Side-chain changes in a minibinder against a Fis family regulator

The starting design is a 63-residue, three-helix minibinder that rests its first and third helices on a mostly helical surface of a Fis family transcriptional regulator from Paraburkholderia.

Target sequence: MATPRKDKQRSRSDMEARRSKTLYLPLPRAEADPIILRFRMALETVRGGHADRLTVNLLATVVLLTRFLTEAGHGLLDLAVFDDAETALGNILKEGNETDVWTIGQPVTDILTVIVNEHDRQLRETRLQAIAEASRRFDRHFAPS

Starting design: MREKSLRELLKEELEFNYKMFEKFKKKVEKVDDPELKELVEIVDEELKSGSPTLSFFFFLAIS

Predicted structure:
């Protein structure tokens, strides 16, 4: 009968195991699904012919986050895919700022679909620490001065 | 004349959106609307956490 004082040690060990597991596991589906849904809804808005400034901004964001994760070793796409997407979205954003026309053509929509599908995989398969690092890199590039 | 890249244009866009949010916060201070004050506090907290990326775009989508 020698087990009296293991409650505190077990609880601390459980918390340490959970903390370590959380850092090396992907986001739970309940947290990941709303994120990817927003990007997929942006794609549907493009396909419906209703893309606007927000739509383009959301798609630019997923391109850059997906690229940063790929550069960190968590991607399957050639970086040239991201070069093409950034060039196309840059042209679209410039024209939109000048003319209020936010049209995204089918070839660009196809590239963006490939990128959003890759980001979906990254969110499902990439450990949380790496997702957080890519998000911090994004914020360092784009945070207001 | 060098054309701005996507990253330069997006940075300008996000800087503008941050300035608009700060103006909106000041307007909301003067409005008697508890739900709106709570929404602004949630967005402001998300921006300060160092992970503003998607939370700020969410705010713009619901405005």
């Amino acid at each position: 009968m020698a087990t009296p004082r293991k409650d505190k040690q077990r609880s601390r060990s459980d918390m340490e195991a959970r903390r370590s597991k959380t850092l090396y596991l992907p986001l739970p589906r309940a947290e990941a699904d709303p994120i990817i849904l927003r990007f997929r809804m942006a794609l549907e808005t493009v396909r419906g012919g209703h893309a606007d400034r927000l739509t383009v901004n959301l798609l630019a964001t997923v391109v850059l986050l997906t690229r940063f994760l790929t550069e960190a070793g968590h991607g399957l796409l050639d970086l040239a895919v991201f070069d093409d997407a950034e060039t196309a979205l840059g042209n679209i954003l410039k024209e939109g700022n000048e003319t209020d026309v936010w049209t995204i053509g089918q070839p660009v929509t196809d590239i963006l679909t490939v990128i959003v599908n890759e980001h979906d995989r990254q969110l499902r398969e990439t450990r949380l620490q790496a997702i957080a690092e890519a998000s911090r890199r994004f914020d360092r590039h784009f945070a207001p001065s | 004349m060098r054309e701005k890249s996507l990253r330069e244009l997006l940075k300008e866009e996000l800087e503008f959106n941050y300035k608009m949010f700060e103006k909106f916060k000041k307007k909301v201070e003067k409005v008697d609307d508890p739900e709106l004050k709570e929404l602004v506090e949630i967005v402001d907290e998300e921006l300060k956490s160092g992970s503003p990326t998607l939370s700020f775009f969410f705010f713009l989508a619901i405005s």

All structures and binding outcomes here come from prediction, and none from measurement. On binder helix 1, L6 and L9 lie against the target helix bearing E86 and K94, L10 and L14 meet target F138 and F142, and E13 forms a salt bridge with target R53. Helix 3 reaches from target D139 across to I35 and R38. Each variant is made from the best design so far, called the parent, and is compared with it.

The first variant combines M20->E, at a helix 1 position with no lasting target contact, and F57->L, which replaces a helix 3 ring lying against target L54, N57, L58 and T61. It is expected to bind about as well as the parent, which is retained. The leucine still reaches target L58 and T61, suggesting that a smaller hydrophobic group suffices.

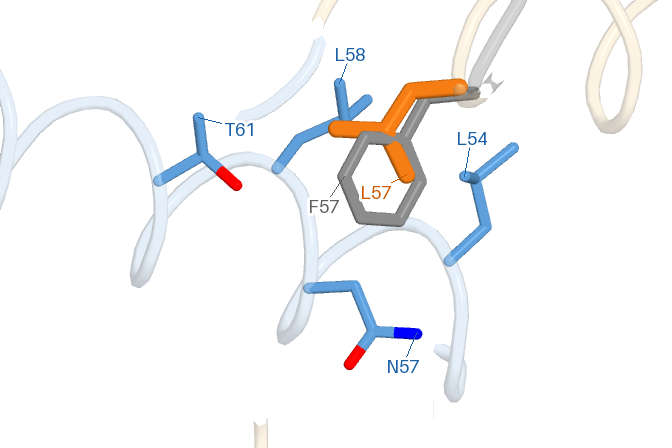
F57->L, with the old side chain in gray, the new one in orange, and target L54, N57, L58 and T61 in blue. Here and below, any dashes link polar atoms that lie close in one sampled model; only those that persist from model to model count as bonds in the text.

L10->F replaces a leucine touching target N57, F138 and F142, while I62->S alters a helix 3 residue with no stable partner. This variant is expected to be a stronger binder and becomes the parent. F10 keeps the leucine's neighbours and adds target A60, T61 and L64, whereas S62 only grazes target R38. Fuller packing by the ring is a plausible cause, although the changes are not tested separately.

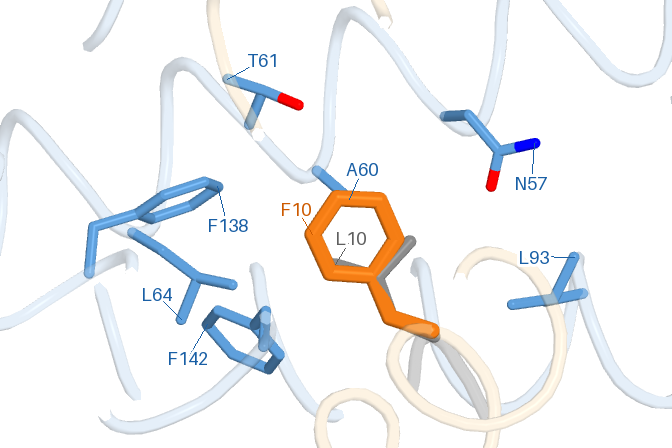
L10->F among target N57, A60, T61, L64, F138 and F142.

L14->P, at a contact with target F142, is paired with L39->Y, in helix 2 and without a persistent target contact. A far weaker binder is expected, and no reliable complex emerges. Proline lacks the backbone hydrogen that a helix uses for bonding and probably disturbs helix 1, though the tyrosine may also matter.

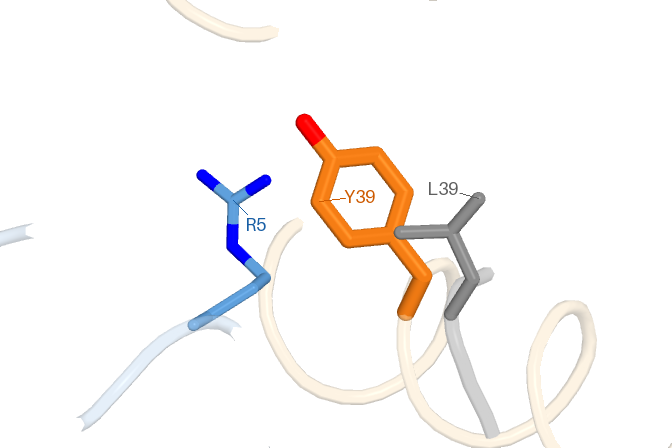
L39->Y near target R5, with the variant overlaid on the parent's pose.

In helix 3, T53->V replaces a threonine that touches target F138 and hydrogen-bonds to D139 and A143, and F57->L replaces a ring now resting on target N57. The pair is expected to make a stronger binder and is carried forward. V53 keeps the backbone bond to target D139 and nestles among F138, D139, F142 and A143, while L57 meets target T61. Valine may suit this partly aromatic patch, and the earlier neutral result with F57->L points toward it without proving its role.

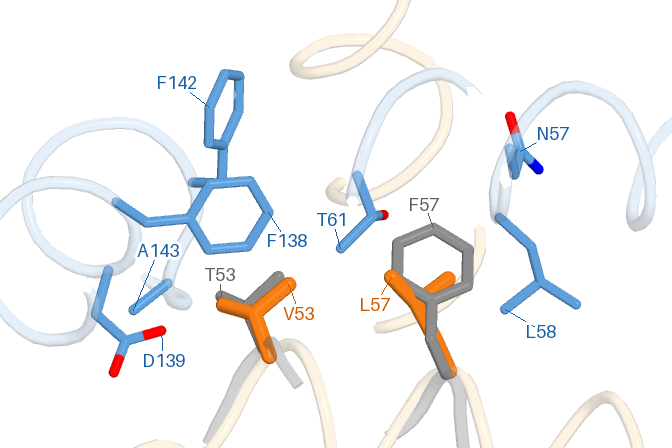
T53->V and F57->L with target N57, T61, F138, D139, F142 and A143.

The loop before helix 3 receives S51->K and P52->R, where serine hydrogen-bonds to target S135 and proline leans on target D139. The result is expected to be a stronger binder and takes over as parent. Both new residues only brush D139, but their positive charge may complement this acid. Elsewhere, binder K11 gains a hydrogen bond to target A143, and binder E15 bonds to target S145.

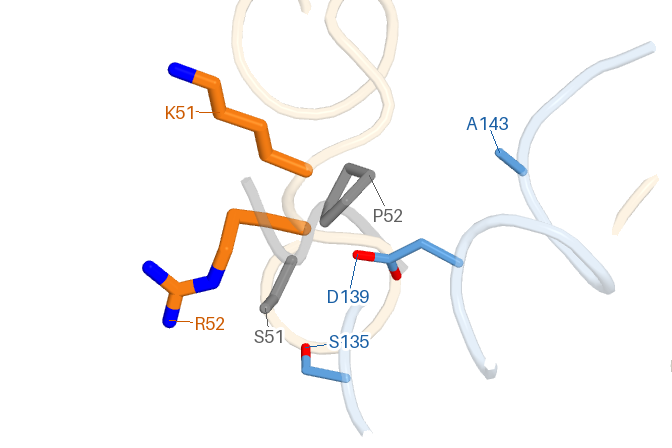
S51->K and P52->R beside target S135, D139 and A143.

E3->L replaces a loop glutamate salt-bridged to target K94, and L60->S replaces a helix 3 leucine touching target L54. Predicted binding is essentially unchanged, so the parent stays. L3 has no regular partner, S60 scarcely reaches target L54, and binder A61 picks up target L58. Neither original contact seems essential.

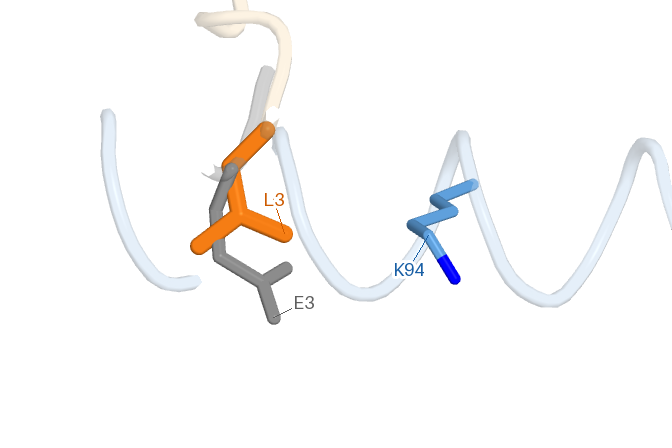
E3->L beside target K94.

L47->I alters the helix 2 contact with target P144, while V53->T restores threonine against target F138, D139, F142 and A143. This is expected to be a much weaker binder. I47 still meets P144, and T53 adds a hydrogen bond to D139 but retains close packing only with F138. That fits a preference for nonpolar packing at position 53, although the branched isoleucine could also strain its helix.

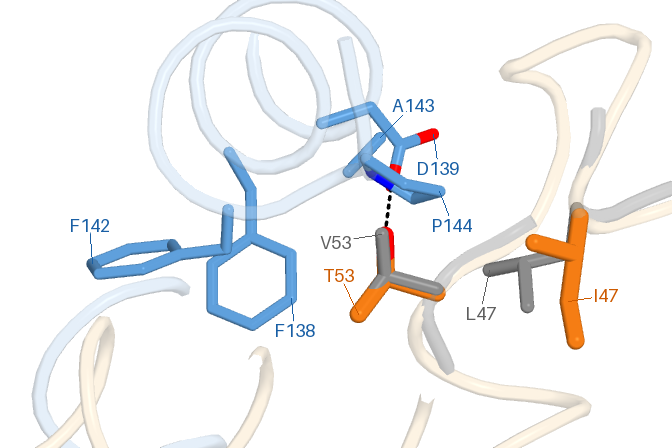
V53->T and L47->I with target F138, D139, F142, A143 and P144.

Another variant joins L14->P, beside target F142, to E15->N, at the glutamate bonded to target S145. It is expected to be a far weaker binder, and its placement on the target is uncertain. Both variants containing P14 behave this way, which supports helix disruption but leaves the asparagine's effect unknown.

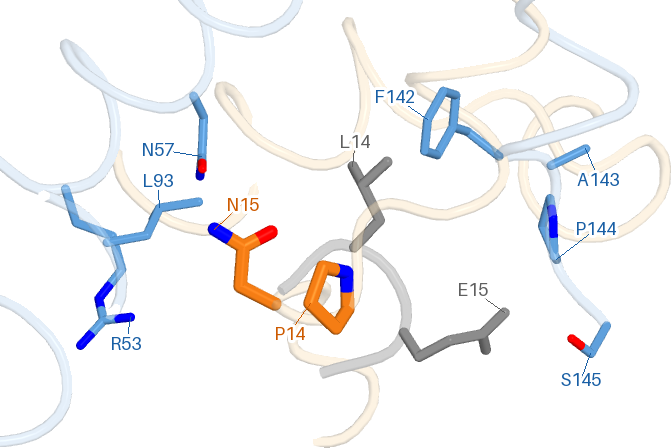
E15->N and L14->P overlaid on the parent's pose, near target F142, P144 and S145.

E13->N changes the salt-bridge partner of target R53, and Y18->K changes a helix 1 tyrosine that bonds to the backbone of target F142 and covers A143 and P144. The expectation is a much weaker binder. With no dependable bound structure to inspect, the likely explanation is the removal of a charge pair, an aromatic anchor, or both.

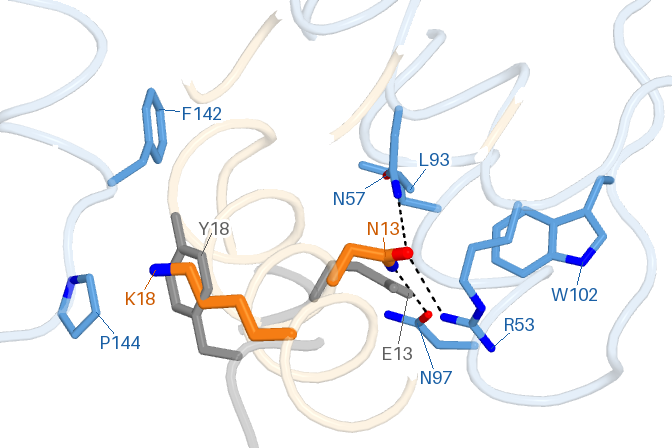
E13->N and Y18->K with target R53, N57, F142 and P144.

L14->V and E15->W replace the residues facing target F142 and S145, respectively. Together they are expected to give a far weaker binder. V14 still touches F142 and W15 lies on target P144, but the S145 bonds disappear, as do the hydrogen bonds from binder K11 to target A143 and binder Y18 to target F142. The hold on the target's tail appears to loosen, perhaps aggravated by valine's poor helix propensity.

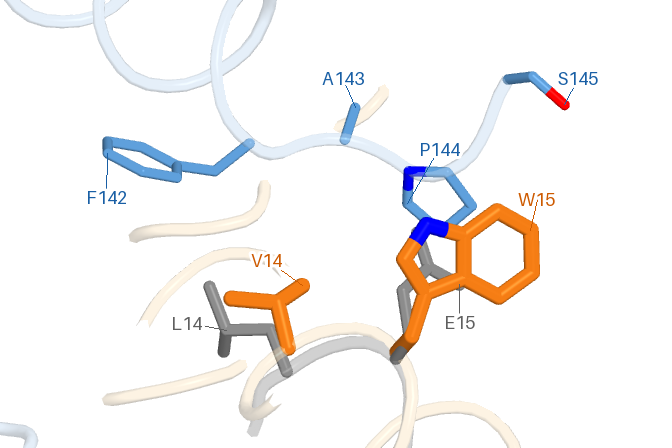
E15->W and L14->V along target F142, A143, P144 and S145.

L9->F enlarges a residue set against target G90, L93 and K94, and E15->H replaces the partner of target S145. The variant is expected to be a much weaker binder and cannot be placed with confidence. The phenyl ring may crowd the target helix, but no contacts are available to establish the cause.

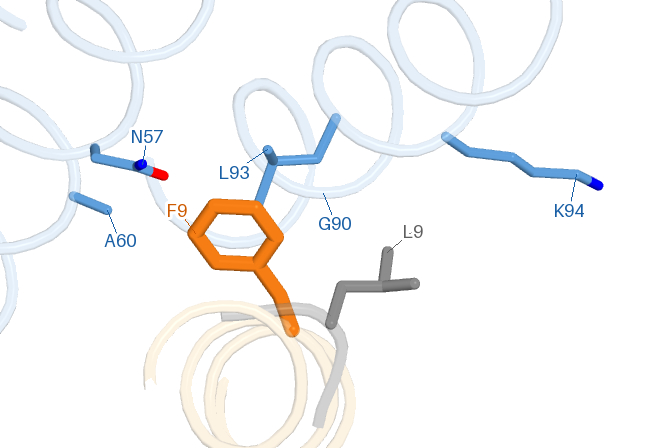
L9->F superposed on the parent's pose, near target G90, L93 and K94.

In helix 3, F58->N replaces a ring surrounded by target I35, R38, F39 and L58, and S62->P replaces a serine hydrogen-bonded to target R38. A weaker binder is expected. N58 bonds to R38 but does not reproduce the packing, and P62 makes no sustained contact. A small polar group seems a poor match for this largely hydrophobic patch, and proline may fray the helix end.

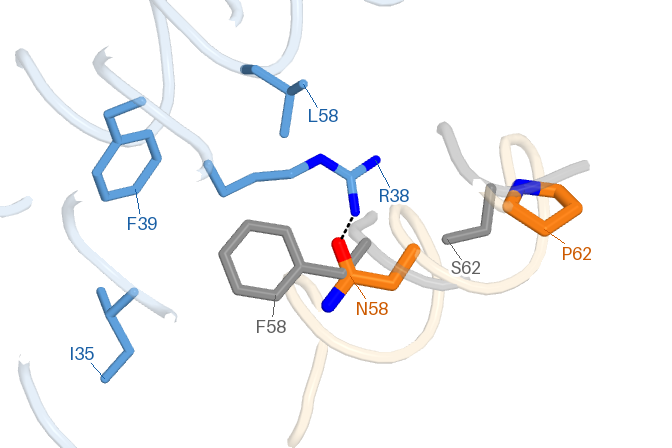
F58->N and S62->P with target I35, R38, F39 and L58.

F10->Y adds a hydroxyl to the ring among target N57, A60, L64, F138 and F142, while E13->A shortens the partner of target R53. This design is expected to be a far weaker binder. Y10 hydrogen-bonds to target N57 and T61, but A13 cannot form the salt bridge, the binder shifts, and its L6 leaves target A60 and G90. Burying a hydroxyl, losing the charge pair, or both may outweigh the new bonds.

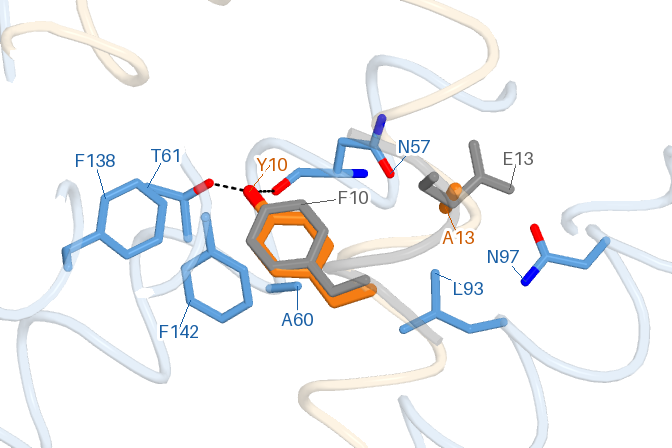
F10->Y and E13->A with target N57, A60, T61, L93, F138 and F142.

Y18->F removes the hydroxyl from the residue bonded to target F142, and R52->P restores proline where arginine skims target D139. The outcome is expected to be a much weaker binder. P52 touches target S135, but F18 has no settled contact and binder E15 releases target S145. The hydroxyl may help position the target's tail, although the loop change could share responsibility.

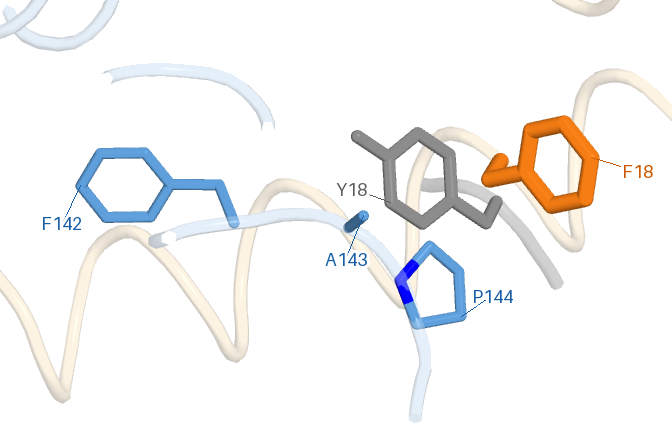
Y18->F beside target F142, A143 and P144.

L6->N replaces a leucine against target A60, E86, L89 and G90, and F10->R replaces the ring beside target F138 and F142. A far weaker binder is expected, with no trustworthy docked arrangement. Polar and charged groups are costly to strip of water, so they probably suit these hydrophobic positions poorly.

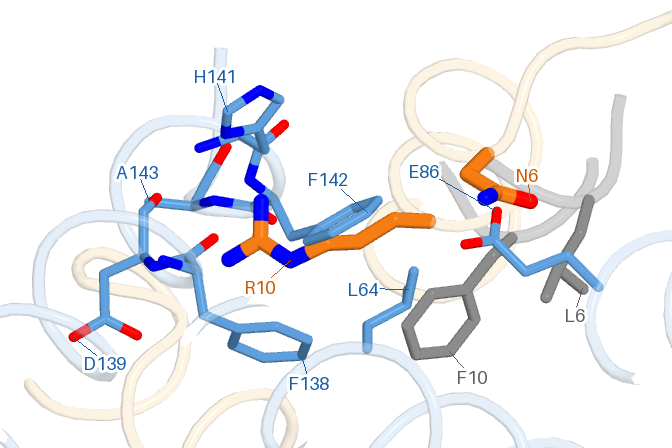
F10->R and L6->N overlaid on the parent's pose, with target L64, E86, F138 and F142.

Y18->K, at the contact with target F142, A143 and P144, is now combined with K51->S, at the edge of target D139. The combination is expected to be a much weaker binder, and its binding mode is unresolved. Earlier designs dock with S51, so loss of the tyrosine is the likelier cause.

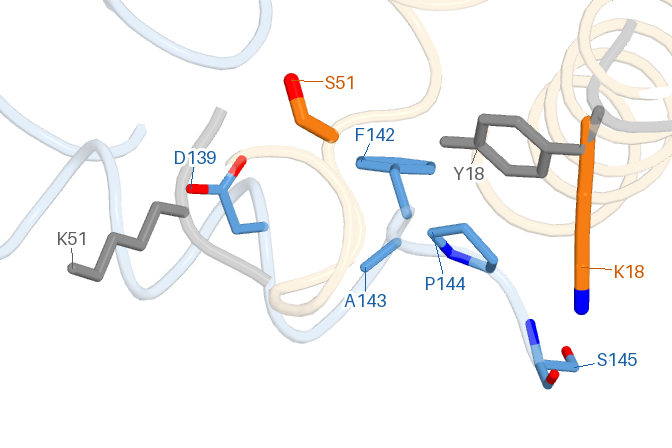
K51->S and Y18->K superposed on the parent's pose, near target D139, F142, A143 and P144.

In helix 1, L14->M replaces the leucine on target F142, and F16->R replaces a ring with no consistent target contact. This variant is expected to be a much stronger binder and becomes the parent. M14 only grazes F142, and R16 lies against target R53 despite their like charges. Binder E13 gains a hydrogen bond to target N97, binder L6 moves from target G90 to L64, and binder R7 trades target L64 and E86 for F68. Helix 1 may sit more favorably overall, but the new residues' own contacts do not explain the gain.

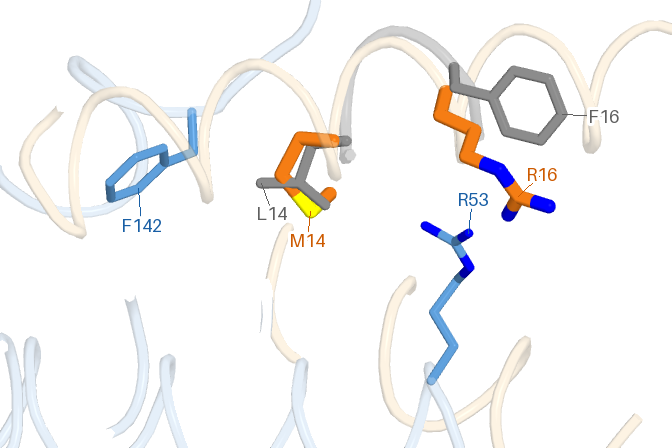
L14->M and F16->R with target R53 and F142.

E3->W replaces the salt-bridge partner of target K94, and R7->M replaces an arginine touching target F68 near the like-charged R67 and R137. An equally strong binder, roughly, is expected, and the parent is kept. W3 finds no stable contact, while M7 settles among target L64, F68, H141 and F142. The added packing may be offset by the lost salt bridge and a lost bond from binder K11 to target A143.

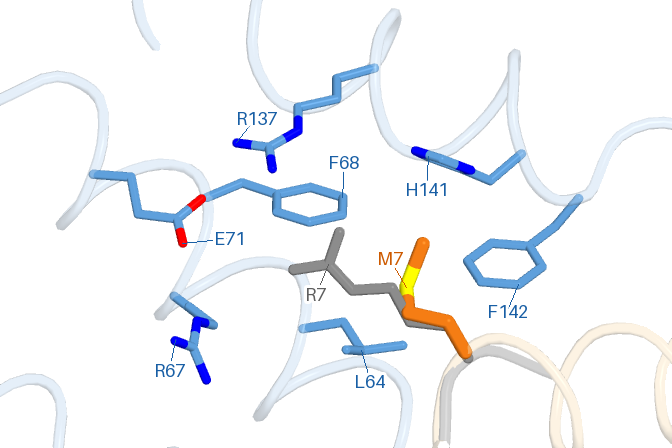
R7->M among target L64, R67, F68, R137, H141 and F142.

L47->Q and L54->W replace binder leucines resting on target P144 and F39, respectively. They are expected to produce a far weaker binder. Q47 loses touch with the target, W54 reaches target I35, L65 and I131, and the recent contact changes at binder L6, R7 and E13 reverse. The bulky indole may alter how the binder sits, though the missing P144 contact may also count.

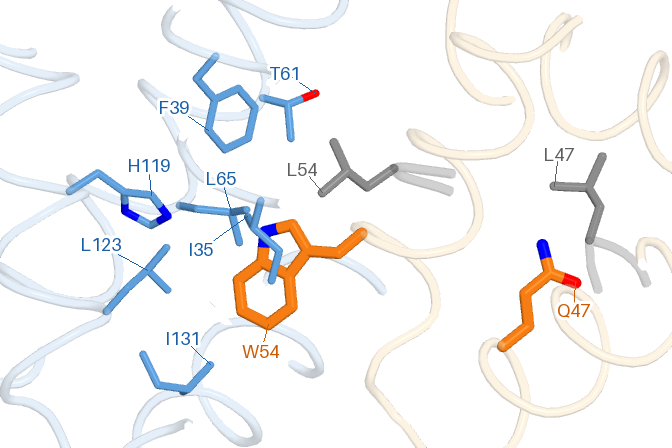
L54->W and L47->Q with target I35, F39, L65 and I131.

The best design overall carries L10->F, L14->M, F16->R, S51->K, P52->R, T53->V, F57->L and I62->S. It is expected to be a much stronger binder than the starting design, and its interface is predicted with confidence.

Final design: MREKSLRELFKEEMERNYKMFEKFKKKVEKVDDPELKELVEIVDEELKSGKRVLSFLFFLASS

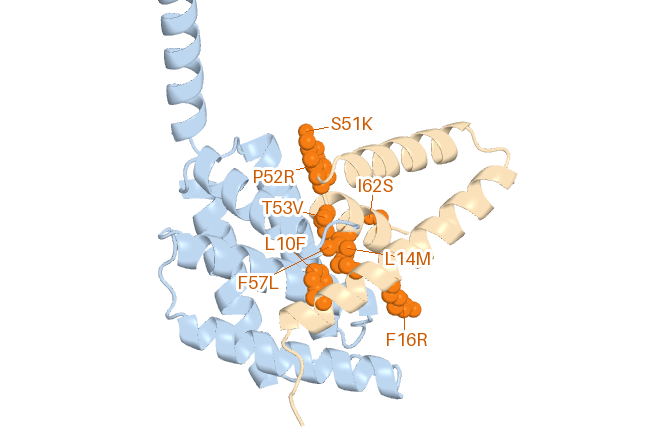
The final complex, with the target in pale blue, the binder in pale orange, and side chains that differ from the start as orange spheres.

Against this target, the predictions favor a hydrophobic face on helix 1 with polar anchors along its edge, although paired changes leave individual contributions uncertain. Binder positions 6 and 9 suit leucine, and position 10 suits a phenylalanine spanning target A60, F138 and F142. Glutamate at 13 pairs with target R53, while tyrosine at 18 offers both a ring and a hydroxyl to the target's tail, where binder L47 also rests. Methionine at 14 and arginine at 16 are favored together. So is retaining glutamate at 15, although its S145 bonds are absent from the final interface.

Around helix 3, the predictions favor basic residues at binder positions 51 and 52 near target D139, valine at 53, leucines at 54 and 57, and phenylalanine at 58 against target I35 and F39, with binder S62 bonding to target R38. Binder positions 3, 7 and 60 appear tolerant. The predictions disfavor variants that put proline within helix 1, polar groups at 6, 10, 47, 53 or 58, or large rings at 9 or 54, and those that give up E13 or Y18. In these models, a new hydrogen bond does not make up for lost hydrophobic packing.